The target is DEBR0S1_16380g1_1, a protein from the yeast Brettanomyces, shown here as what may be a single domain: MSGRQDLQTQYNTYQQQIQDLSEKLVQIDSDLHEHEVVVATLRNLPENRRCWRMVDSCLVEMSCKDAVAALSSAITGMKKSTKRMSDEVGKKREEFTQWKQKNNVRIVRAE

The starting design is an 85-residue minibinder: VIFYVLEKDKDGYYELYRISSKGKETPIMRFFIKNGKGVGFYYKKDPKYFVVDLTTNSVKVTAKKSDFTEEDLEEIKEILKKLLQ

Predicted starting complex, target first:
Amino acid sequence: MSGRQDLQTQYNTYQQQIQDLSEKLVQIDSDLHEHEVVVATLRNLPENRRCWRMVDSCLVEMSCKDAVAALSSAITGMKKSTKRMSDEVGKKREEFTQWKQKNNVRIVRAE
Amino acid sequence: VIFYVLEKDKDGYYELYRISSKGKETPIMRFFIKNGKGVGFYYKKDPKYFVVDLTTNSVKVTAKKSDFTEEDLEEIKEILKKLLQ
Repeated sequence: MSGRQDLQTQYNTYQQQIQDLSEKLVQIDSDLHEHEVVVATLRNLPENRRCWRMVDSCLVEMSCKDAVAALSSAITGMKKSTKRMSDEVGKKREEFTQWKQKNNVRIVRAE
Repeated sequence: VIFYVLEKDKDGYYELYRISSKGKETPIMRFFIKNGKGVGFYYKKDPKYFVVDLTTNSVKVTAKKSDFTEEDLEEIKEILKKLLQ
């Protein structure tokens, strides 16, 4: 078994990895929610209504039908990504729990 | 995610709305096109009268009795320029 410095390094690595994944998940969930709210509003409009999407300070013209389709496709993709990432976070957290038990690690407040 | 939506109402006016990232519709401008000119109101803060010359590849905005910021003028120009493609 490695020394205490090796365990501390492994502990910090687990914490950083879990934090990074969790922050990315929060960002994707926020984007997903925005897409769902916007598409709900767009669905109230006639399908042939002229729309422009703001992309990097540029306006891209499309019909409301096409806008709804594009956002719905993105929502589907983000839901799949959110599920995968949520599972990944869960797996990493379980891995961390098993690592702590295996090494009889008490929680160390790193300073 | 931000969209702009254009509607032509029963009176023949164009009405431009913005849909925010929270899904709220906000009117941006209401205008009429006559003889290659757009004439109407910009609603960002108070209704502000404008005239836009659409007969050239450039867009010139004339504001009457209002203090348009440079940002407001650029927004109006960009939106109207895209509408005329």

The site combines a helical surface with an exposed strand edge. The target's helices supply V38, T41, L42, A67 and L71, while its strands supply R50 through M54, along with L59. The binder's first strand lies along that edge, with I2, Y4 and L6 forming backbone hydrogen bonds to target M54, W52 and R50, respectively.

Side chains alternate between the two faces of a strand. On one face, binder V1, F3 and V5 meet the target's helices and a nearby loop, and binder E7 forms a salt bridge with target R49. On the other, binder I2, Y4 and L6 cover target M54, L59 and W52. The binder's second strand adds I19 on the helical side, and its helix brings K82 and L83 against the target's strands.

Every structure and outcome here is a prediction, and none comes from a binding experiment. Each design is made from the running best and compared with it.

## Design 1: V5→L

With V5→L, predicted binding is about the same. Leucine keeps valine's contacts with target L45 and C51 but loses R49, and neighboring binder L6 loses its backbone hydrogen bond to target R50. The site seems to accept a larger hydrophobic side chain without rewarding it, so the starting design remains the running best.

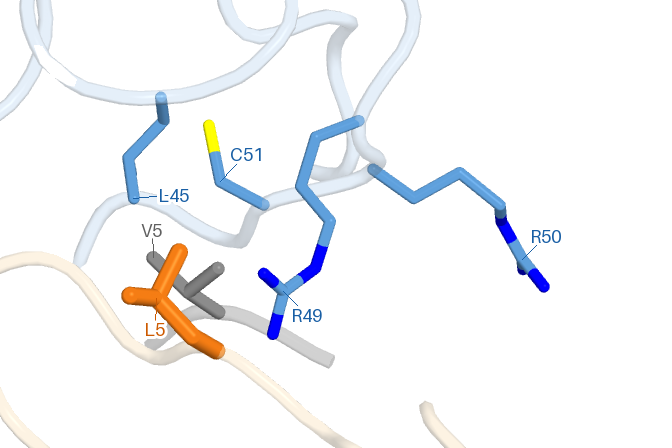
V5→L beside target L45, R49, R50 and C51, with the old side chain in gray, the new one in orange and target residues in blue. The close-ups each come from a single predicted structure, whose polar contacts are dashed; some don't hold up in repeat predictions, and the text doesn't count them.

## Design 2: Y4→I

Y4→I is predicted to weaken binding greatly. Tyrosine lies against target W52, M54 and L59, whereas the isoleucine variant cannot be placed on the target with confidence. A short, branched side chain probably cannot cover this broad patch as a flat ring does.

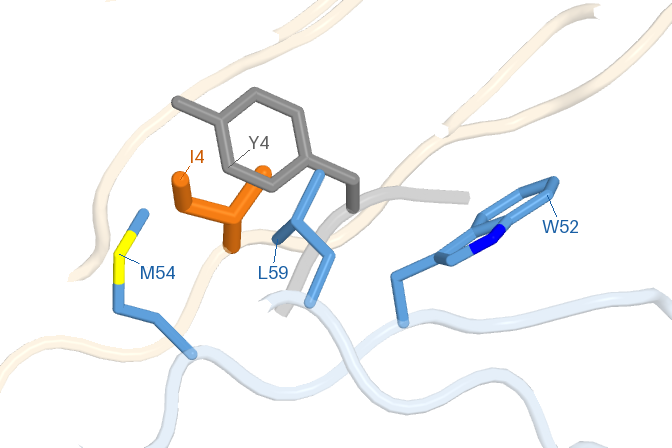
Y4→I with target W52, M54 and L59.

## Design 3: S20→T

S20→T makes little difference to predicted binding. Serine, in a binder loop, only grazes target V38, and threonine brushes both V37 and V38. Elsewhere, binder V5 loses target C51 and binder E25 loses target T41. The added methyl group appears too peripheral to help, and serine stays.

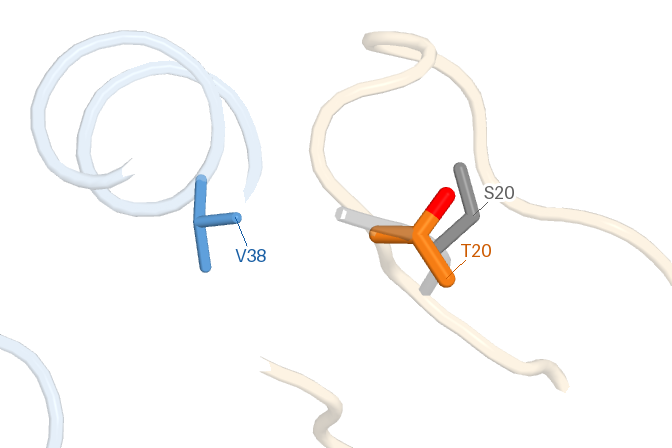
S20→T near target V38.

## Design 4: V5→D

The V5→D design is predicted to bind far worse. Valine's contacts with target L45, R49 and C51 give way to a complex with no reliable arrangement. Aspartate might look like a partner for that arginine, but the cost of burying a charge beside leucine and cysteine likely outweighs any attraction.

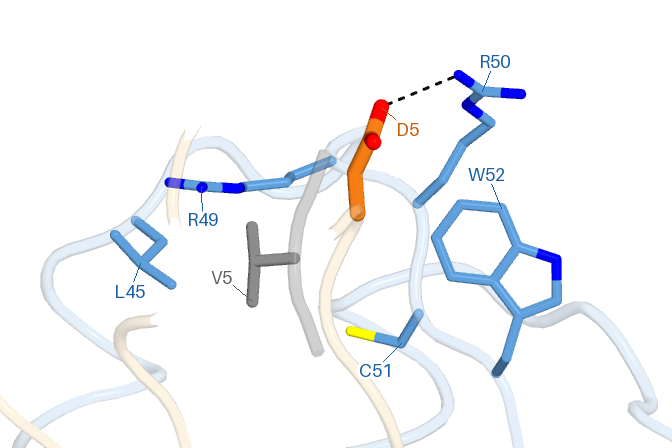
V5→D among target L45, R49, R50, C51 and W52.

## Design 5: Y4→F

Y4→F leaves predicted binding essentially unchanged. Phenylalanine keeps the backbone hydrogen bond to target W52 and the packing against W52, M54 and L59. Set beside the isoleucine result, this suggests that the ring matters and the hydroxyl is dispensable. The running best keeps tyrosine.

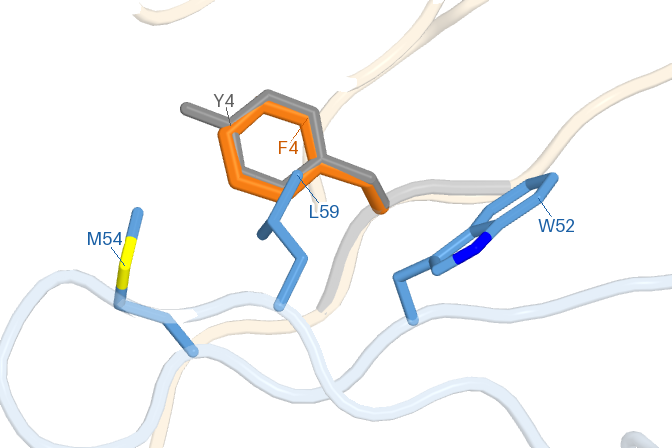
Y4→F against target W52, M54 and L59.

## Design 6: V1→P

V1→P is predicted to strengthen binding. At the binder's N-terminus, proline retains valine's contacts with target H35, V38 and L71 and also reaches E34. Its compact ring may fit the helical surface more closely while restraining the end of the chain. This design becomes the running best.

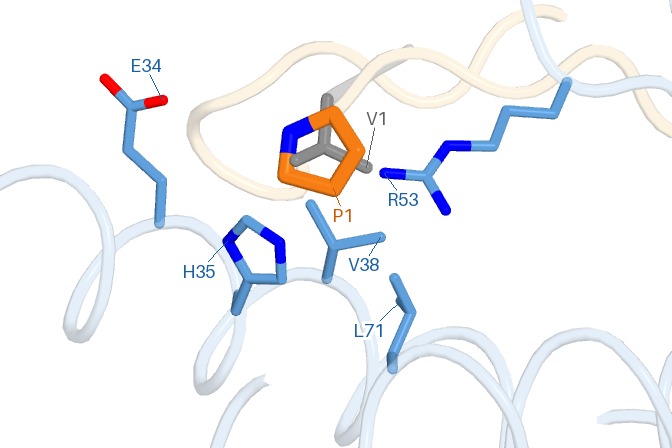
V1→P with target E34, H35, V38, R53 and L71.

## Design 7: I19→Q

Predicted binding is much weaker with I19→Q. In the running best, this isoleucine reaches from the second strand to target V38, T41 and L42. With glutamine, no dependable bound structure emerges, plausibly because a polar amide is a poor match for that largely nonpolar stretch of helix.

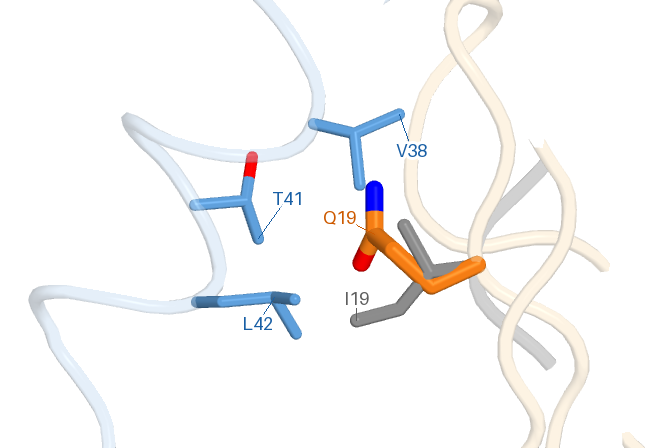
I19→Q facing target V38, T41 and L42.

## Design 8: V5→I + K82→A

Together, V5→I + K82→A are predicted to strengthen binding. Isoleucine, a good strand former, keeps target L45 and C51 while letting go of R49. In the binder's helix, lysine lies against target W52 and L59 and hydrogen-bonds to the L59 backbone; alanine keeps only the L59 packing.

Other contacts shift too. Binder F3 gains target C51 and binder S21 gains target V37, while binder Y4 stops packing against target W52, binder I19 leaves target V38, and binder L6 loses its backbone bond to target R50. Neither substitution is tested alone, so neither can take the credit. Both join P1 in the running best.

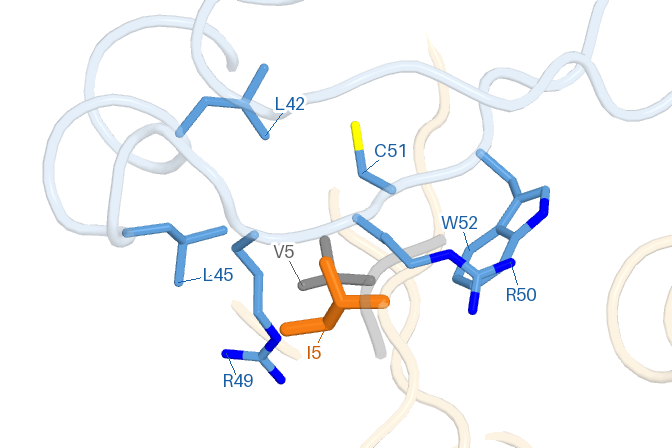
V5→I among target L42, L45, R49, R50, C51 and W52.

## Design 9: A82→E

A82→E is predicted to weaken binding sharply. Glutamate trades alanine's contact with target L59 for one with W52, and it brings a negative charge close to target E61. Repulsion between the two acids is a likely cause, though binder S21 also loses target E34 and V37.

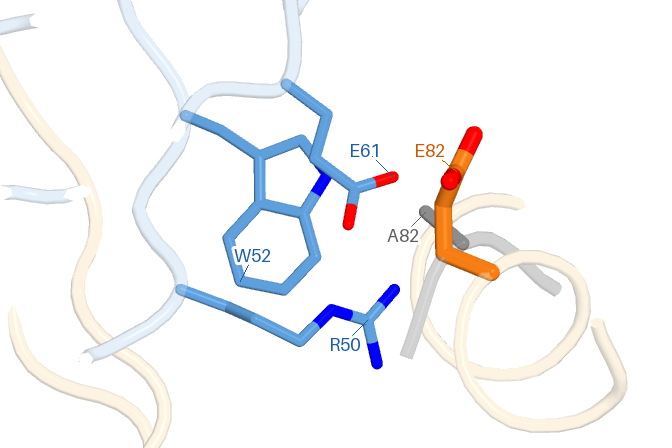
A82→E near target R50, W52 and E61, with the old binder laid onto the new pose.

## Design 10: I2→L

The I2→L design is predicted to bind worse. Both residues pair with the backbone of target M54 and rest against its side chain, so the local contacts do not explain the difference. Nearby, however, binder Y4 loses target M54. Isoleucine branches close to the backbone, which may help hold the strand in shape, and it is retained.

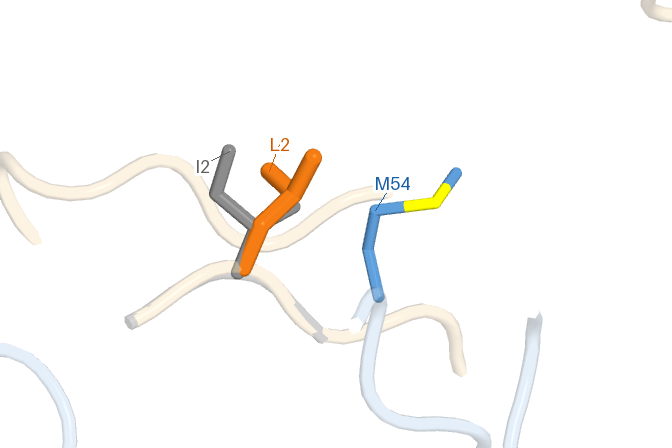
I2→L beside target M54.

## Design 11: L6→Y

With L6→Y, the design is predicted to bind far worse. In the running best, leucine sits against target W52 and makes a backbone hydrogen bond to target R49. Stacking tyrosine on tryptophan sounds attractive, yet the variant has no trustworthy placement. The ring may be too large or rigid for this space.

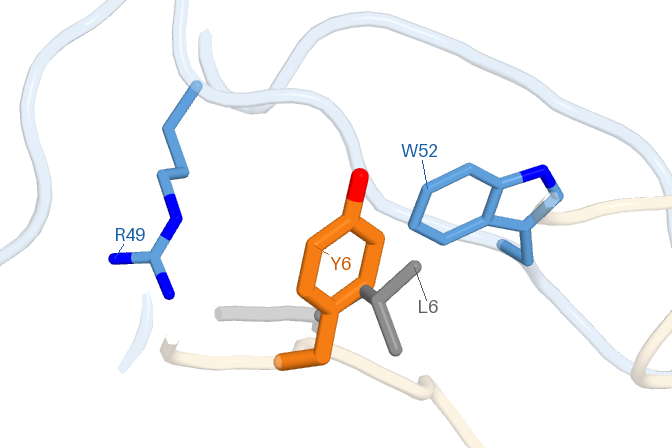
L6→Y with target R49 and W52.

## Design 12: L6→M

L6→M is predicted to weaken binding. Methionine still touches target W52, but the hydrogen bond to R49 disappears, as do binder S21's contacts with target E34 and V37. The setback is smaller than with tyrosine, which suggests that a flexible hydrophobic chain can partly stand in for leucine's compact shape.

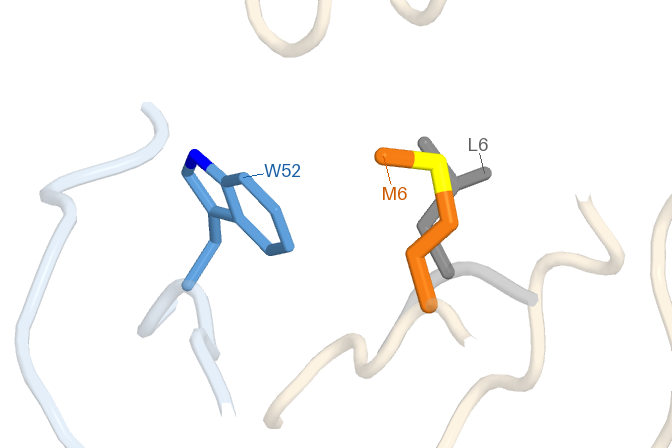
L6→M against target W52.

## Design 13: F3→L

A large loss of binding is predicted for F3→L. Phenylalanine sits where the target's helices and strand meet, touching V38, L42, C51, R53, A67 and L71. With leucine, the binder's position becomes uncertain. The smaller side chain is still hydrophobic, but probably leaves this pocket underfilled.

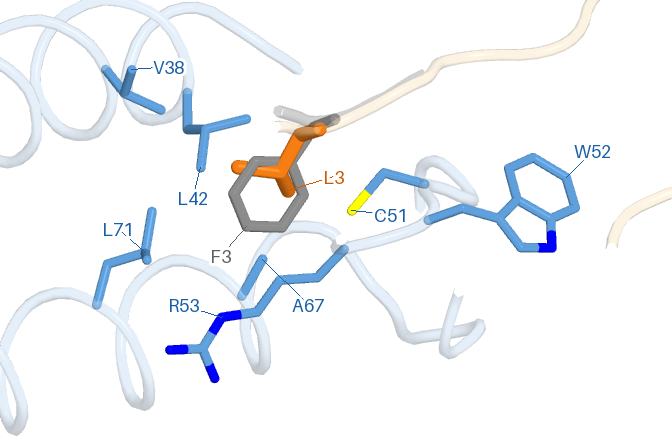
F3→L surrounded by target V38, L42, C51, W52, R53, A67 and L71.

## Design 14: I19→M

The I19→M design is predicted to bind much worse. Methionine keeps isoleucine's contact with target T41 and adds L42. Elsewhere, binder L6 and L83 gain hydrogen bonds to target R50, while binder F3 and S21 lose some packing. These mixed changes do not account for so large a drop. Like glutamine, methionine lacks isoleucine's branch next to the backbone, so shape may matter here as well as polarity.

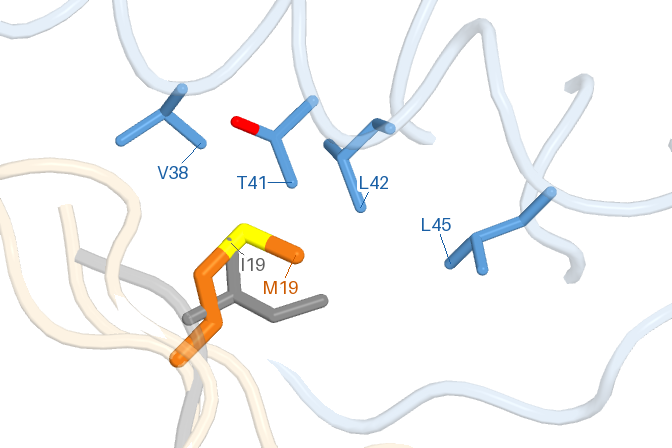
I19→M facing target V38, T41, L42 and L45.

## Design 15: L6→N

L6→N is predicted to weaken binding severely. Leucine engages target W52 and R49, but the asparagine variant yields no convincing complex. The two side chains are broadly similar in outline, which points to chemistry: an amide is probably a poor cover for the tryptophan ring.

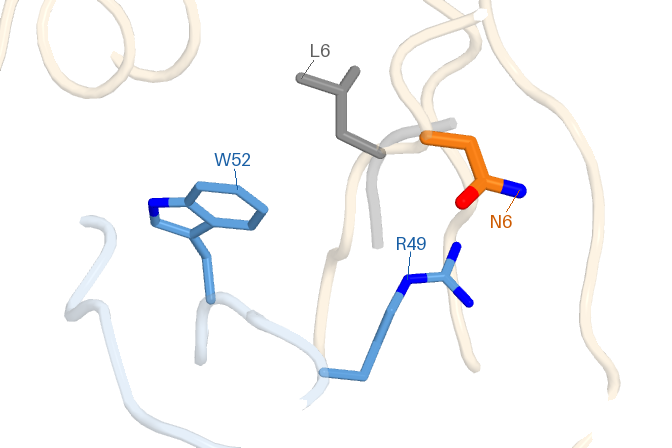
L6→N near target R49 and W52, with the variant laid onto the earlier design's pose.

## Design 16: F3→A

With F3→A, predicted binding is far weaker, and the bound arrangement is too uncertain to read. A methyl group cannot span the space that phenylalanine occupies between target V38, L42, A67 and L71. As with leucine, an unfilled pocket is the likely problem.

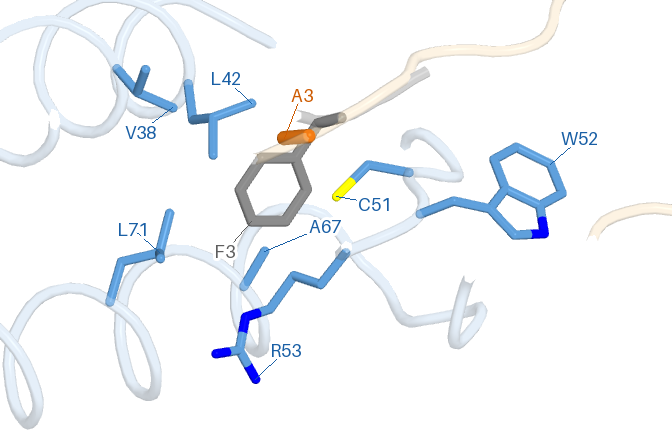
F3→A with target V38, L42, C51, W52, R53, A67 and L71.

## Design 17: F3→M

F3→M gives a design predicted to bind far worse. Methionine keeps target L42, R53 and L71 and picks up W52, but misses V38, C51 and A67. A thin, flexible chain apparently reaches only part of a pocket whose walls the flat ring touches all at once.

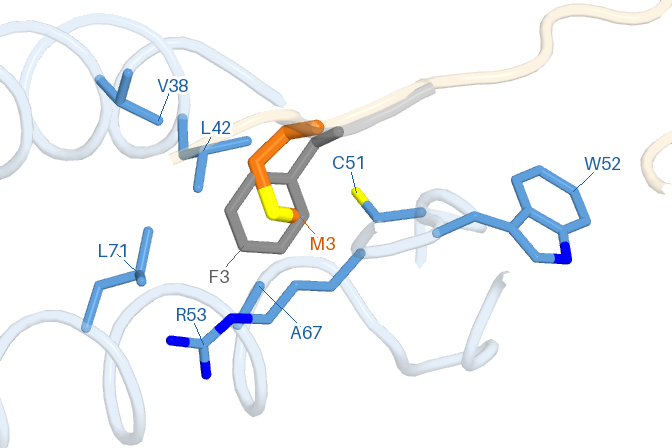
F3→M among target V38, L42, C51, W52, R53, A67 and L71.

## Design 18: K24→S

The K24→S design is predicted to bind about as well as the running best. Lysine, in a binder loop, only skims target T41, while serine settles against it. Closer contact at the rim seems to add little, and the substitution is not carried forward.

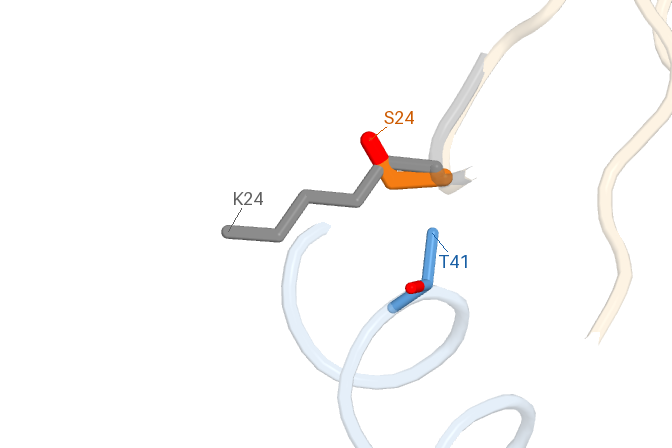
K24→S beside target T41.

## Design 19: L83→V

With L83→V, the design is predicted to bind better. Valine keeps leucine's contact with target W52, and the backbone of neighboring binder A82 gains a hydrogen bond to the same tryptophan. The shorter side chain may let the end of the helix move close enough to make that bond. This becomes the running best.

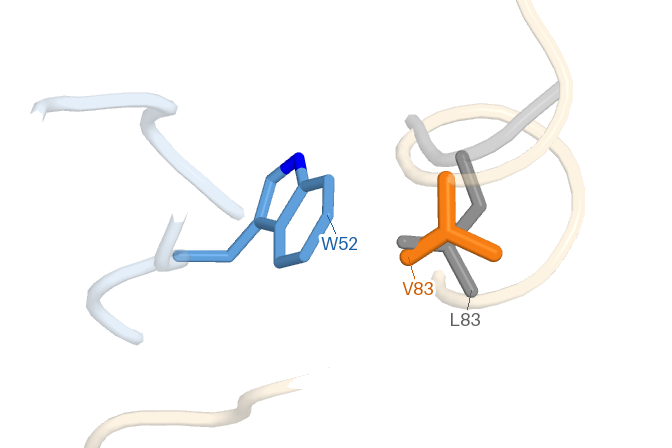
L83→V against target W52.

## The overall best design

The best design carries V1→P + V5→I + K82→A + L83→V. It is predicted to bind far better than the starting design, and its interface is modelled with confidence.

Its sequence is: PIFYILEKDKDGYYELYRISSKGKETPIMRFFIKNGKGVGFYYKKDPKYFVVDLTTNSVKVTAKKSDFTEEDLEEIKEILKAVLQ

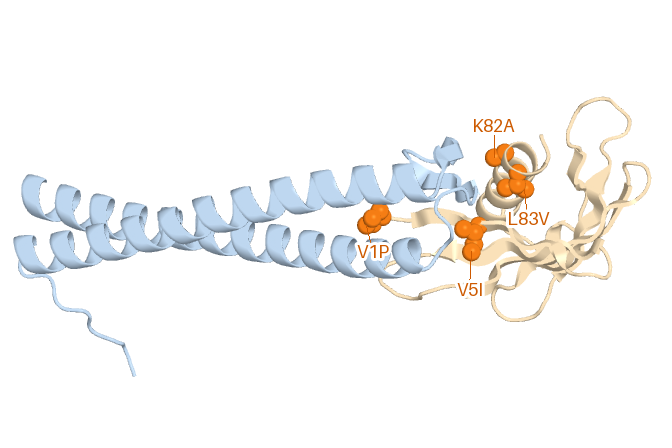
The whole final complex, with the target in pale blue, the binder in pale orange and side chains that differ from the start as orange spheres.

## What this target wants

The predictions favor a binder strand that pairs with the backbone of target W52 and M54 and carries well-fitted hydrophobic side chains on both faces. On the face toward the target's helices, binder position 3 calls for phenylalanine, with leucine, methionine and alanine all falling far short. Proline is favored at position 1, and position 5 accepts valine, leucine or isoleucine against target L45 and C51. On the binder's second strand, position 19 strongly prefers isoleucine to glutamine or methionine.

On the other face, the predictions favor isoleucine at binder position 2, an aromatic ring at 4 and leucine at 6. The binder's helix completes the cover over target W52 and L59, with valine preferred at 83 and alanine at 82 in the best design, although alanine's own share of the gain is unknown. The salt bridge from binder E7 to target R49 persists, but its importance is untested, and the loop substitutions at binder positions 20 and 24 change little.

The predictions argue against polar side chains at binder positions 6 and 19, and against negative charge at 5 or at 82, near target E61. They also warn against treating hydrophobic residues as interchangeable: at binder positions 2, 3, 4, 6 and 19, a nonpolar replacement of a different shape is enough to weaken predicted binding.